# Fitting an antibody to a charged loop on eIF1b

How does a binder grip a surface that is both charged and greasy? On eukaryotic translation initiation factor 1b (eIF1b), an aspartate-rich loop bearing a tyrosine adjoins helices that offer a lysine and hydrophobic side chains. Burying hydrocarbon is rewarding, but taking water from a charge is costly unless a partner replaces it.

Target: MSTIQNLQSFDPFADATKGDDLLPAGTEDYIHIRIQQRNGRKTLTTVQGIADDYDKKKLVKAFKKKFACNGTVIEHPEYGEVIQLQGDQRKNICQFLLEVGIVKEEQLKVHGF

Starting antibody Fv: VH: QVQLTESGPGLVAPSQSLSITCTVSGFPFDLVSMHWVRQPPGKGLEWLVVINSDGTAAYNSALKSRLSISKDNSKSQVFLKMNSLQTDDTAMYYCARGSRMRYWGQGTTLTVSS VL: DIELTQSPATLSVTPGDSVSLSCRASQSVGDKLHWYQQKSHESPRLLIKYAKQLVSGIPSRFSGSGSGTDFTLSINSVETEDFGMYFCQQSESSTRTFGGGTKLEIK

Predicted structure:
């Protein structure tokens, strides 16, 4: 059984290709947090840019438990491993990542509304 | 900021055991793998061991019978033990973070001498 | 274990020269080959990951190429700060290995 059936026709990174993420050259890497809303009304939150030496599967387990949501790690052709959570988890993710020390506040880019 | 600091005994007699500690800060320690790498004076790098985020480990095949690795997530520390030390175990010992070893400590020197 | 053979052992150059350092694996490591620099009295520094990916903060004069068993680190227009040791390292196996190193020294 799958809780993510409509996601395969769906590009959660469409906003990233529009230039909203214009960054000065030489800045620190950002962590991008986005929401997407699909037909059928389920909101998804994606987290892109967490350093590749973190265990993202273990991190998703922590998110699922603390936020009481479904979640997974997906492979994106351009962005690599991306965390995908069910629901609008933008505030929860930001608070968690800051609290555990994965990011500083200036590295966070929260998209959508 | 990521910081890694090795500490150890400095000088140890042959046949004794090494115990060295890597203390880390600036990241969630339980989400990453940690490595030990050594370098004898004037020589190249020798990978020793990794401990993964889930606690599983892999060891240098030639040294496996003498090595053990463990960690304490609550103290953000990684421990290396090596038994039956010989003079050719004299080296700089480094800890490093991540599967591509992007972050390294400054190293701690071990001299094995009578 | 997967052996990595680096050549040459020593490479003497004048600043401004362009150089290539070789790393050969005893069996295929795919793209899981990484390059490190180590200057005198310093810890190793990761330069290139996954054969070709330049690490953030590393000057663009460094580049990597190759796959499988044959890999090259290239430095376009060597600068005085580039002299030191260069090591390749594979992560295809759970038991990692380093190459023996190439010393880049001033002619």
């Amino acid at each position: 059984m799958s809780t993510i059936q409509n996601l395969q026709s769906f590009d959660p990174f469409a906003d990233a290709t529009k230039g909203d993420d214009l960054l000065p050259a030489g800045t620190e890497d950002y962590i991008h947090i986005r929401i997407q809303q699909r037909n059928g009304r389920k909101t998804l939150t994606t987290v892109q840019g967490i350093a590749d030496d973190y265990d993202k599967k273990k991190l998703v387990k922590a998110f699922k438990k603390k936020f009481a949501c479904n979640g997974t790690v997906i492979e994106h052709p351009e962005y690599g491993e991306v965390i995908q959570l069910q629901g609008d988890q933008r505030k929860n993710i930001c608070q968690f990542l800051l609290e555990v020390g994965i990011v500083k506040e200036e590295q966070l880019k929260v998209h959508g509304f | 900021q990521v910081q890694l600091t090795e500490s150890g005994p400095g000088l140890v007699a042959p046949s004794q055991s090494l115990s060295i500690t890597c203390t880390v800060s600036g990241f969630p320690f339980d989400l990453v793998s940690m490595h030990w790498v050594r370098q004898p004076p004037g020589k190249g790098l020798e990978w020793l061991v990794v401990i993964n985020s889930d606690g599983t480990a892999a060891y240098n095949s030639a040294l496996k019978s003498r090595l053990s690795i463990s960690k304490d997530n609550s103290k953000s520390q990684v421990f290396l033990k090596m038994n039956s030390l010989q003079t050719d175990d004299t080296a700089m010992y480094y800890c490093a973070r991540g599967s591509r070893m992007r972050y390294w400590g400054q190293g701690t020197t071990l001299t094995v001498s009578s | 274990d997967i052996e990595l053979t680096q050549s040459p052992a020593t490479l003497s150059v004048t600043p401004g020269d362009s150089v290539s350092l070789s790393c050969r694996a005893s069996q295929s490591v795919g793209d899981k080959l990484h390059w490190y620099q180590q200057k005198s009295h310093e810890s190793p520094r990761l330069l290139i990951k996954y054969a070709k990916q330049l690490v953030s903060g590393i000057p663009s004069r460094f580049s990597g190429s190759g796959s499988g068993t044959d890999f090259t680190l290239s430095i376009n227009s060597v600068e005085t700060e580039d002299f030191g040791m260069y090591f390749c390292q594979q992560s295809e196996s759970s038991t990692r290995t380093f190459g023996g190193g190439t010393k880049l020294e001033i002619k």

Numbering is sequential along each chain, and binder residues are marked VH or VL. All structures and binding changes here are computed predictions, not measurements.

## 1. VH R97Y

VH Arg97, in CDR-H3, forms a salt bridge with target Asp53. Does a tyrosine candidate bind more poorly than the running best, our starting design?

Result: Yes, predicted binding weakens, and arginine stays. The candidate cannot be placed reliably, plausibly because neutral tyrosine cannot supply the charge pair.

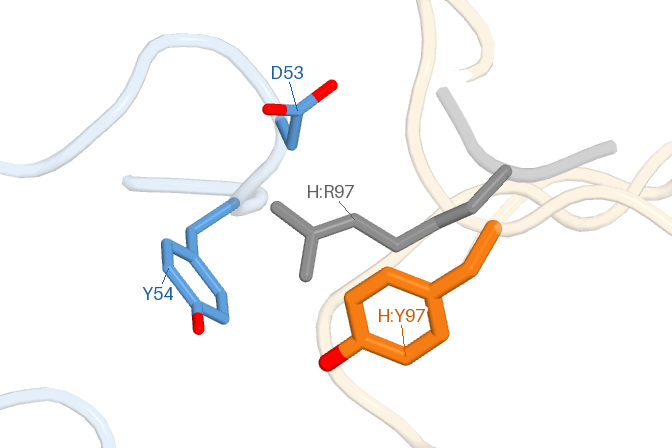
VH R97Y beside target Asp53 and Tyr54, with the old side chain gray, the new one orange and the target blue. In every panel, a dashed line is a polar contact in that particular model; the discussion ignores those that don't recur across predictions.

## 2. VH F29L

VH Phe29, in CDR-H1, has no lasting contact with the target. What is your verdict on leucine?

Result: Favourable; predicted binding rises, and this becomes the running best. Leucine makes no lasting contact either, so any benefit is probably indirect, perhaps through the loop's shape.

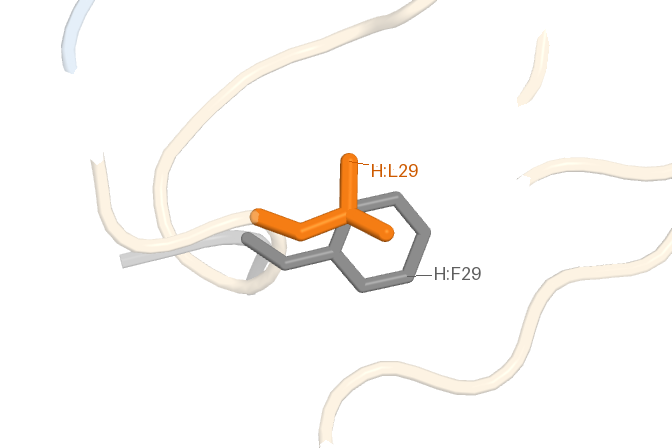
VH F29L, with no target residue near enough to draw.

## 3. VH F27L

VH Phe27, in CDR-H1, rests against target Tyr54. Is leucine likely to hurt the interaction?

Result: Yes, the predicted loss is large, and the pose becomes uncertain. A branched side chain may be a poor substitute for a flat ring here.

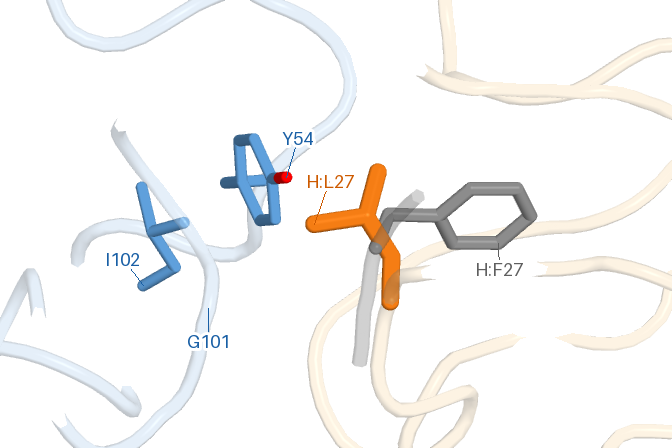
VH F27L near target Tyr54, Gly101 and Ile102.

## 4. VH F27G

How does binding change if glycine replaces VH Phe27, removing the ring that meets target Tyr54?

Result: Predicted binding erodes, though less than with leucine. Glycine only grazes target Tyr54, Val100 and Gly101, while VH Gly26 gains a backbone hydrogen bond to that tyrosine. This may partly compensate, but phenylalanine stays.

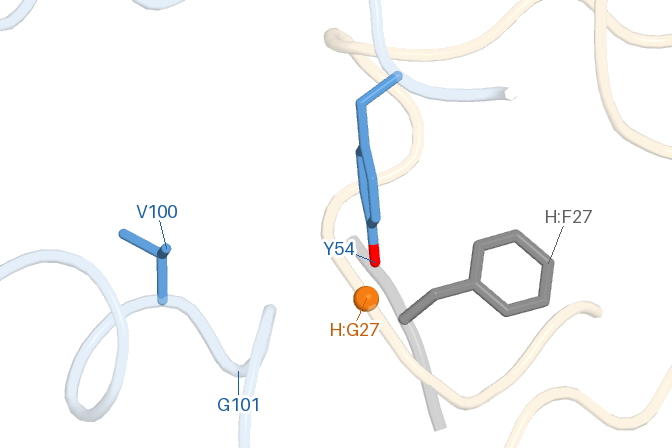
VH F27G near target Tyr54, Val100 and Gly101.

## 5. VH S53Y

VH Ser53, in CDR-H2, nestles against target Asp55 and hydrogen-bonds to it. A colleague expects tyrosine to bind more poorly. Do you agree?

Result: The prediction agrees, by a wide margin, and no dependable pose emerges. Tyrosine keeps a hydroxyl, but probably holds it too far out for this close fit.

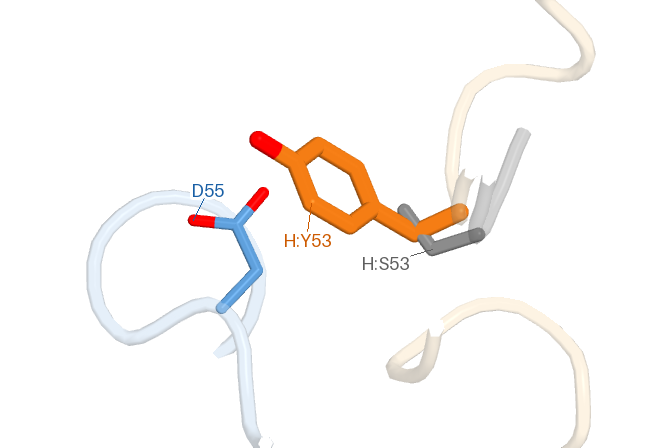
VH S53Y beside target Asp55.

## 6. VH G26K, G98S and Y103F

VH Gly26 brushes target Tyr54 and Gly101, while VH Gly98 and Tyr103 brush target Asp53. How would you judge these mutations together?

Result: Strongly unfavourable; predicted binding plunges, and the arrangement is uncertain. Replacing glycines can crowd or strain loops, but no single mutation can be blamed.

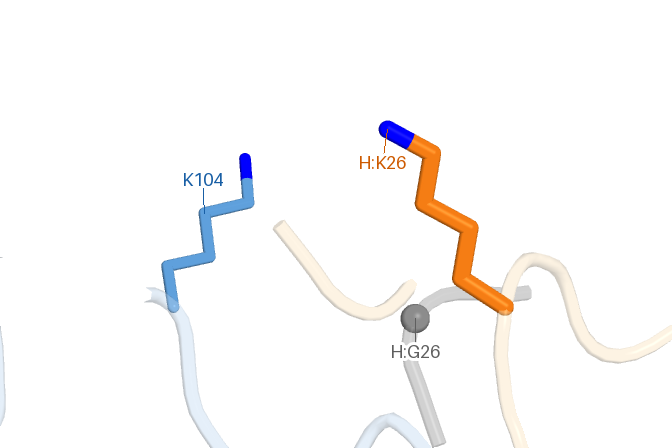
VH G26K near target Lys104, with the candidate laid onto the earlier design's pose.

## 7. VH D30A

VH Asp30, in CDR-H1, hydrogen-bonds through its backbone to target Lys58; their initial salt bridge is absent in the running best. Will alanine hurt?

Result: No, it is predicted to help, and is carried forward. The backbone bond survives, and alanine may spare the cost of dehydrating an unpaired carboxylate.

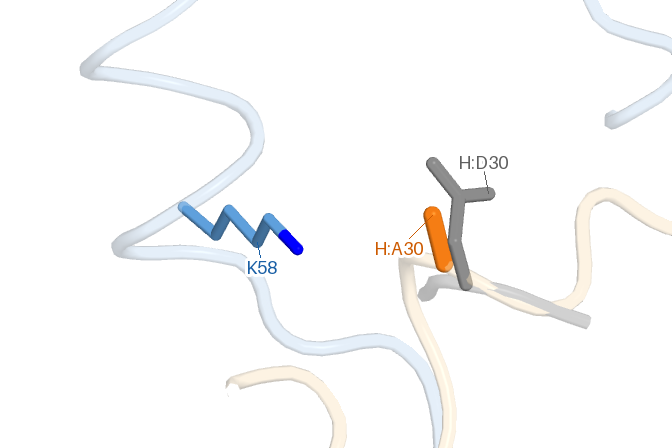
VH D30A beside target Lys58.

## 8. VH S33R

VH Ser33, in CDR-H1, makes no persistent target contact. What does arginine do to binding?

Result: It erodes predicted binding severely. Arginine merely skims target Asp53 and forms no salt bridge, so it may add disruptive bulk without a compensating charge pair.

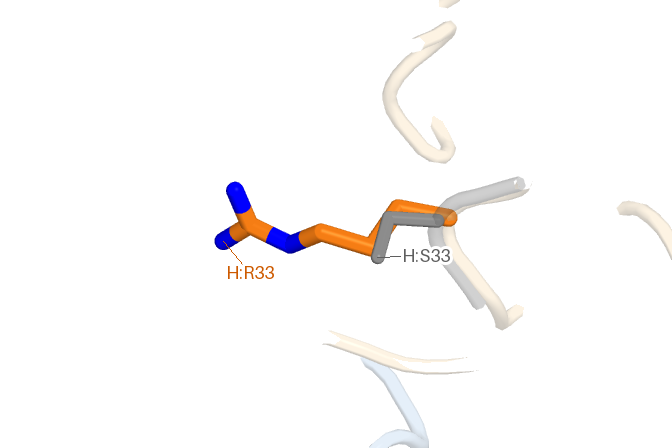
VH S33R, with the old binder laid onto the new pose and no target residue near enough to draw.

## 9. VL G30S

VL Gly30, in CDR-L1, has no regular contact with the target. Is it true that a serine candidate binds more poorly?

Result: No, predicted binding is comparable, and the running best stands. Serine also finds no partner, consistent with a position outside the interface.

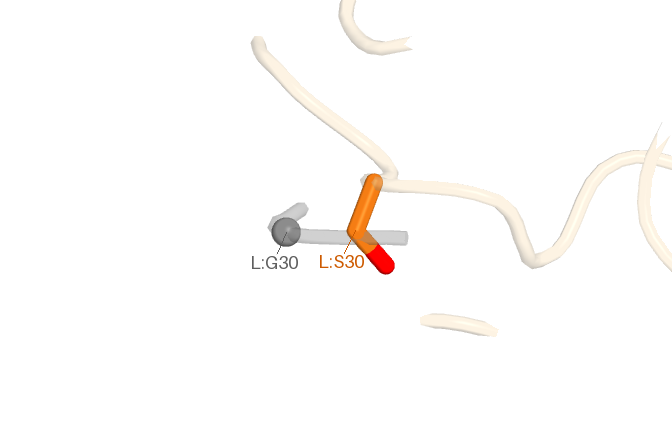
VL G30S, with no target residue near enough to draw.

## 10. VH Y103L

VH Tyr103, in CDR-H3, lightly touches target Asp53. What verdict would you give leucine?

Result: Unfavourable; predicted binding falls steeply. The light touch disappears, which hardly explains so large a loss. Tyrosine may help support the loop.

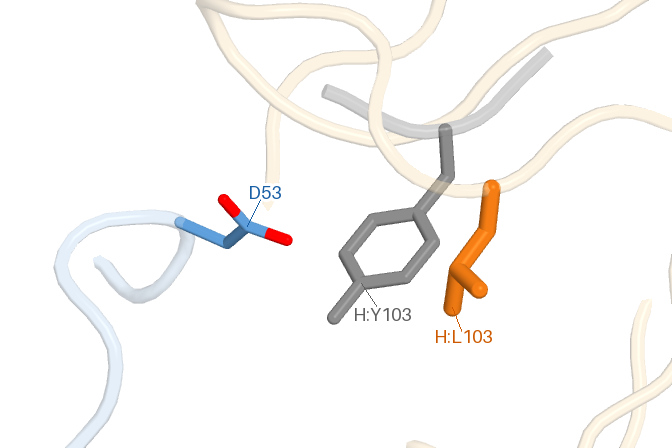
VH Y103L near target Asp53.

## 11. VH R97Y

In the present running best, VH Arg97 pairs with target Asp53 and also leans on target Tyr54. Is tyrosine likely to hurt in this setting?

Result: Yes, the predicted loss is now large, with no trustworthy pose. A ring apparently cannot replace arginine's combination of charge and packing.

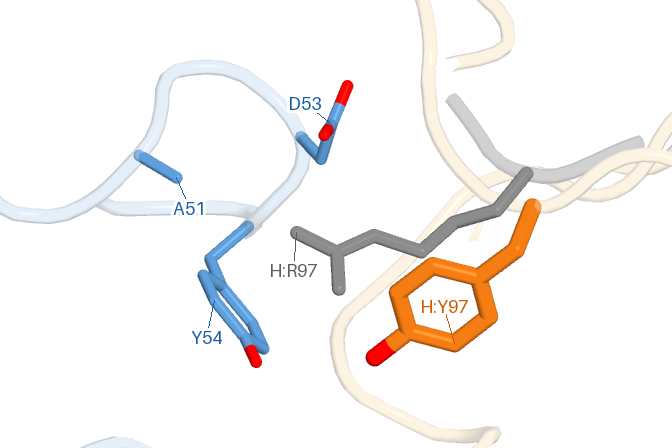
VH R97Y near target Ala51, Asp53 and Tyr54.

## 12. VH G55D, A57T and R100A

VH Gly55 and Ala57, in CDR-H2, lack stable target contacts. VH Arg100, in CDR-H3, salt-bridges to target Asp52 and hydrogen-bonds to its backbone. How do these mutations together change binding?

Result: They boost predicted binding, and all enter the running best. None of the new residues holds the target, but VL Lys49, already paired with target Asp52, now packs against it too. The arginine may have been redundant, though credit cannot be divided among the mutations.

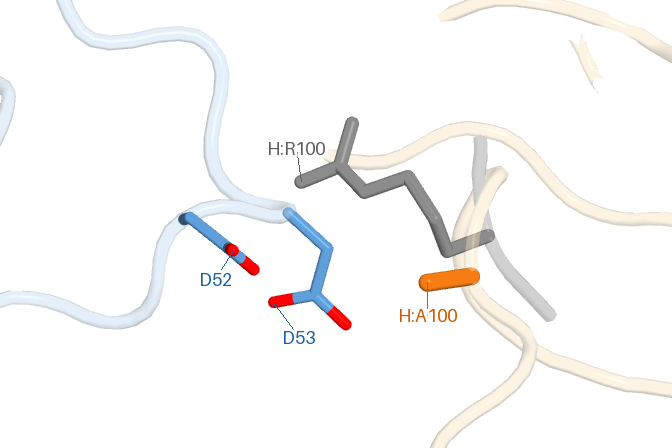
VH R100A near target Asp52 and Asp53.

## 13. VH V32A, S53I and R97K

VH Val32 lies against target Tyr54. VH Ser53 hydrogen-bonds to target Asp55 and, through its backbone, Lys58. VH Arg97 engages target Asp53 and Tyr54. Would you expect this candidate to bind more poorly?

Result: Yes, far more poorly in the prediction, which settles on no clear pose. Lost packing, a missing hydroxyl and a reshaped positive group could each contribute.

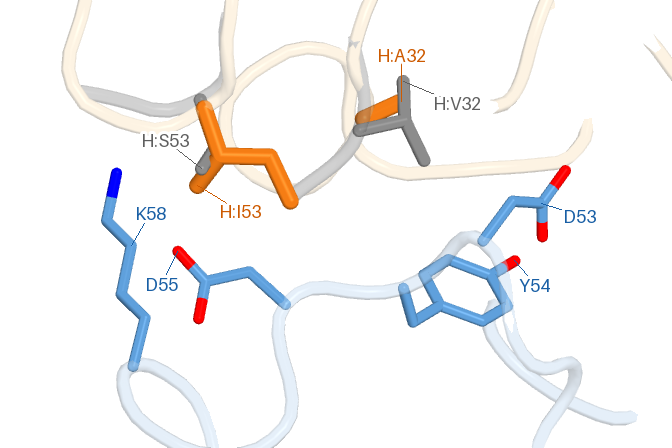
VH S53I and V32A near target Asp53, Tyr54, Asp55 and Lys58, with the candidate laid onto the earlier design's pose.

## 14. VH L31F

VH Leu31, in CDR-H1, sits against target Tyr54, Lys58 and Ile102, and shares a backbone-to-backbone hydrogen bond with target Asp55. What is your verdict on phenylalanine?

Result: Favourable; predicted binding rises, giving a new running best. The ring trades target Ile102 for Leu59 and keeps the other contacts, perhaps filling the hydrophobic space better. The gain comes despite VH Phe27 losing its packing against target Tyr54, and VL Lys49 its packing against target Asp52.

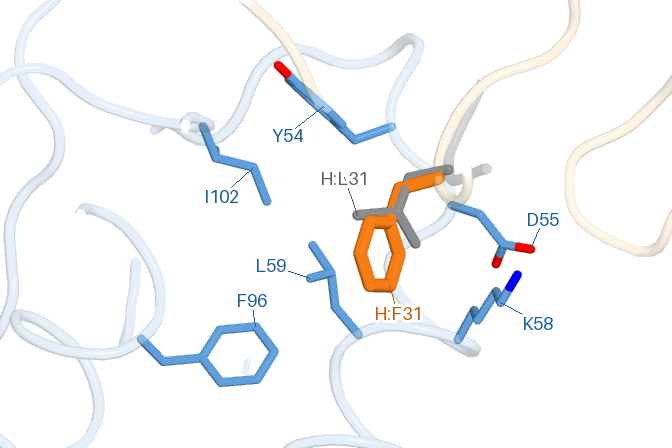
VH L31F among target Tyr54, Asp55, Lys58, Leu59, Phe96 and Ile102.

## 15. VH P28W

VH Pro28, in CDR-H1, fits against target Tyr54, Val100 and Ile102. Is tryptophan likely to hurt?

Result: Yes, predicted binding drops sharply. Tryptophan retains only the packing against target Val100, suggesting that compact, rigid proline suits this patch better.

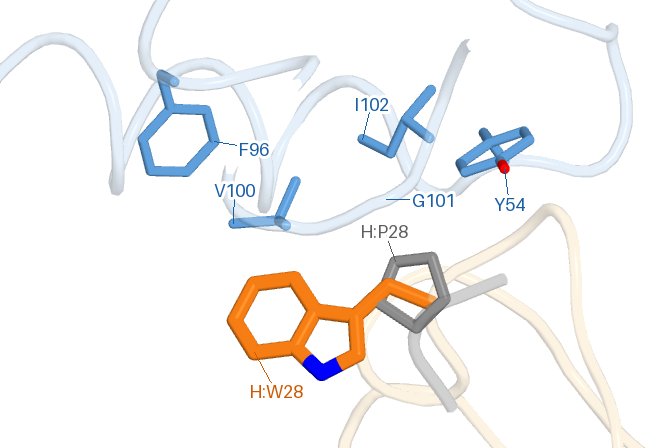
VH P28W near target Tyr54, Phe96, Val100, Gly101 and Ile102.

## 16. VH G98K

VH Gly98, in CDR-H3, just reaches target Asp53. What does lysine do to binding?

Result: Predicted binding suffers greatly, and the pose is unresolved. Despite the nearby negative charge, this position may need glycine's small size or backbone freedom.

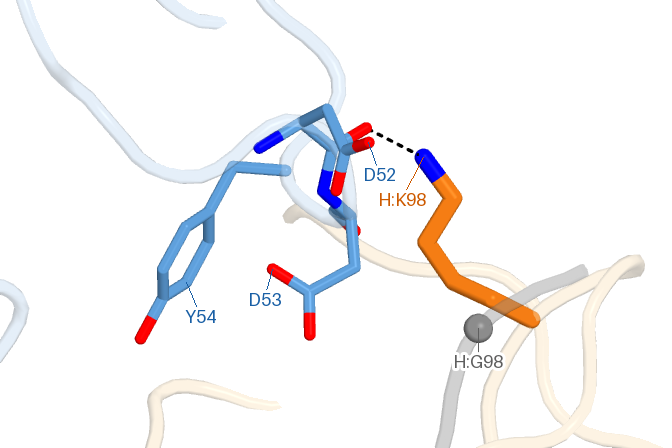
VH G98K near target Asp52, Asp53 and Tyr54.

## 17. VH S53N

VH Ser53 still packs against and hydrogen-bonds to target Asp55, while its backbone bonds to target Lys58. Does asparagine bind more poorly, as a colleague suggests?

Result: Yes, much more poorly in the prediction. Asparagine keeps all those contacts, so they do not explain the loss. Every replacement tried here is larger than serine, hinting at limited room.

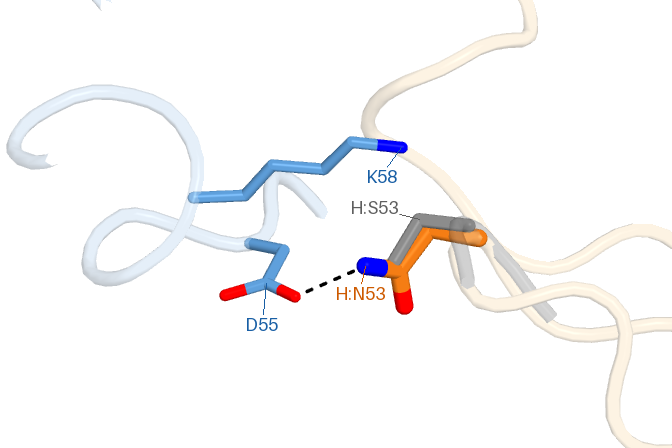
VH S53N beside target Asp55 and Lys58.

## What does this target want?

The best design overall is candidate 14, carrying VH F29L, D30A, L31F, G55D, A57T and R100A. It is predicted to bind far better than the start, with a confidently modelled interface.

Final design: VH: QVQLTESGPGLVAPSQSLSITCTVSGFPLAFVSMHWVRQPPGKGLEWLVVINSDDTTAYNSALKSRLSISKDNSKSQVFLKMNSLQTDDTAMYYCARGSAMRYWGQGTTLTVSS VL: DIELTQSPATLSVTPGDSVSLSCRASQSVGDKLHWYQQKSHESPRLLIKYAKQLVSGIPSRFSGSGSGTDFTLSINSVETEDFGMYFCQQSESSTRTFGGGTKLEIK

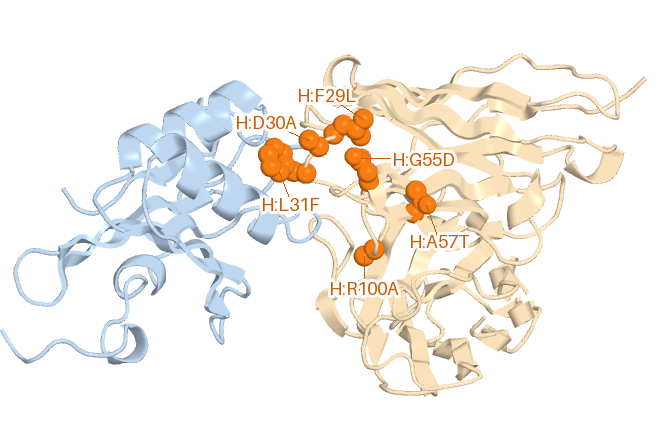
The whole final complex, with the target pale blue, the binder pale orange and side chains that differ from the start as orange spheres.

The predictions favor a close hydrophobic fit around target Tyr54: compact VH Pro28 extending to target Val100 and Ile102, aromatic VH Phe31 reaching target Lys58 and Leu59, and VH Val32 alongside. They favor positive partners for the acidic loop, with VH Arg97 on target Asp53 and framework VL Lys49 on target Asp52. Small, polar VH Ser53 serves target Asp55, while the backbones of VH Ala30, Phe31 and Ser53 bond to target Asp55 or Lys58.

They disfavor extra bulk at VH 28, 33, 53 and 98, and the replacements tried for VH Phe27, Arg97 and Tyr103. Charge earns no automatic reward: the best design does without VH Asp30 and Arg100, and simply adding a positive side chain near the aspartates is something to avoid.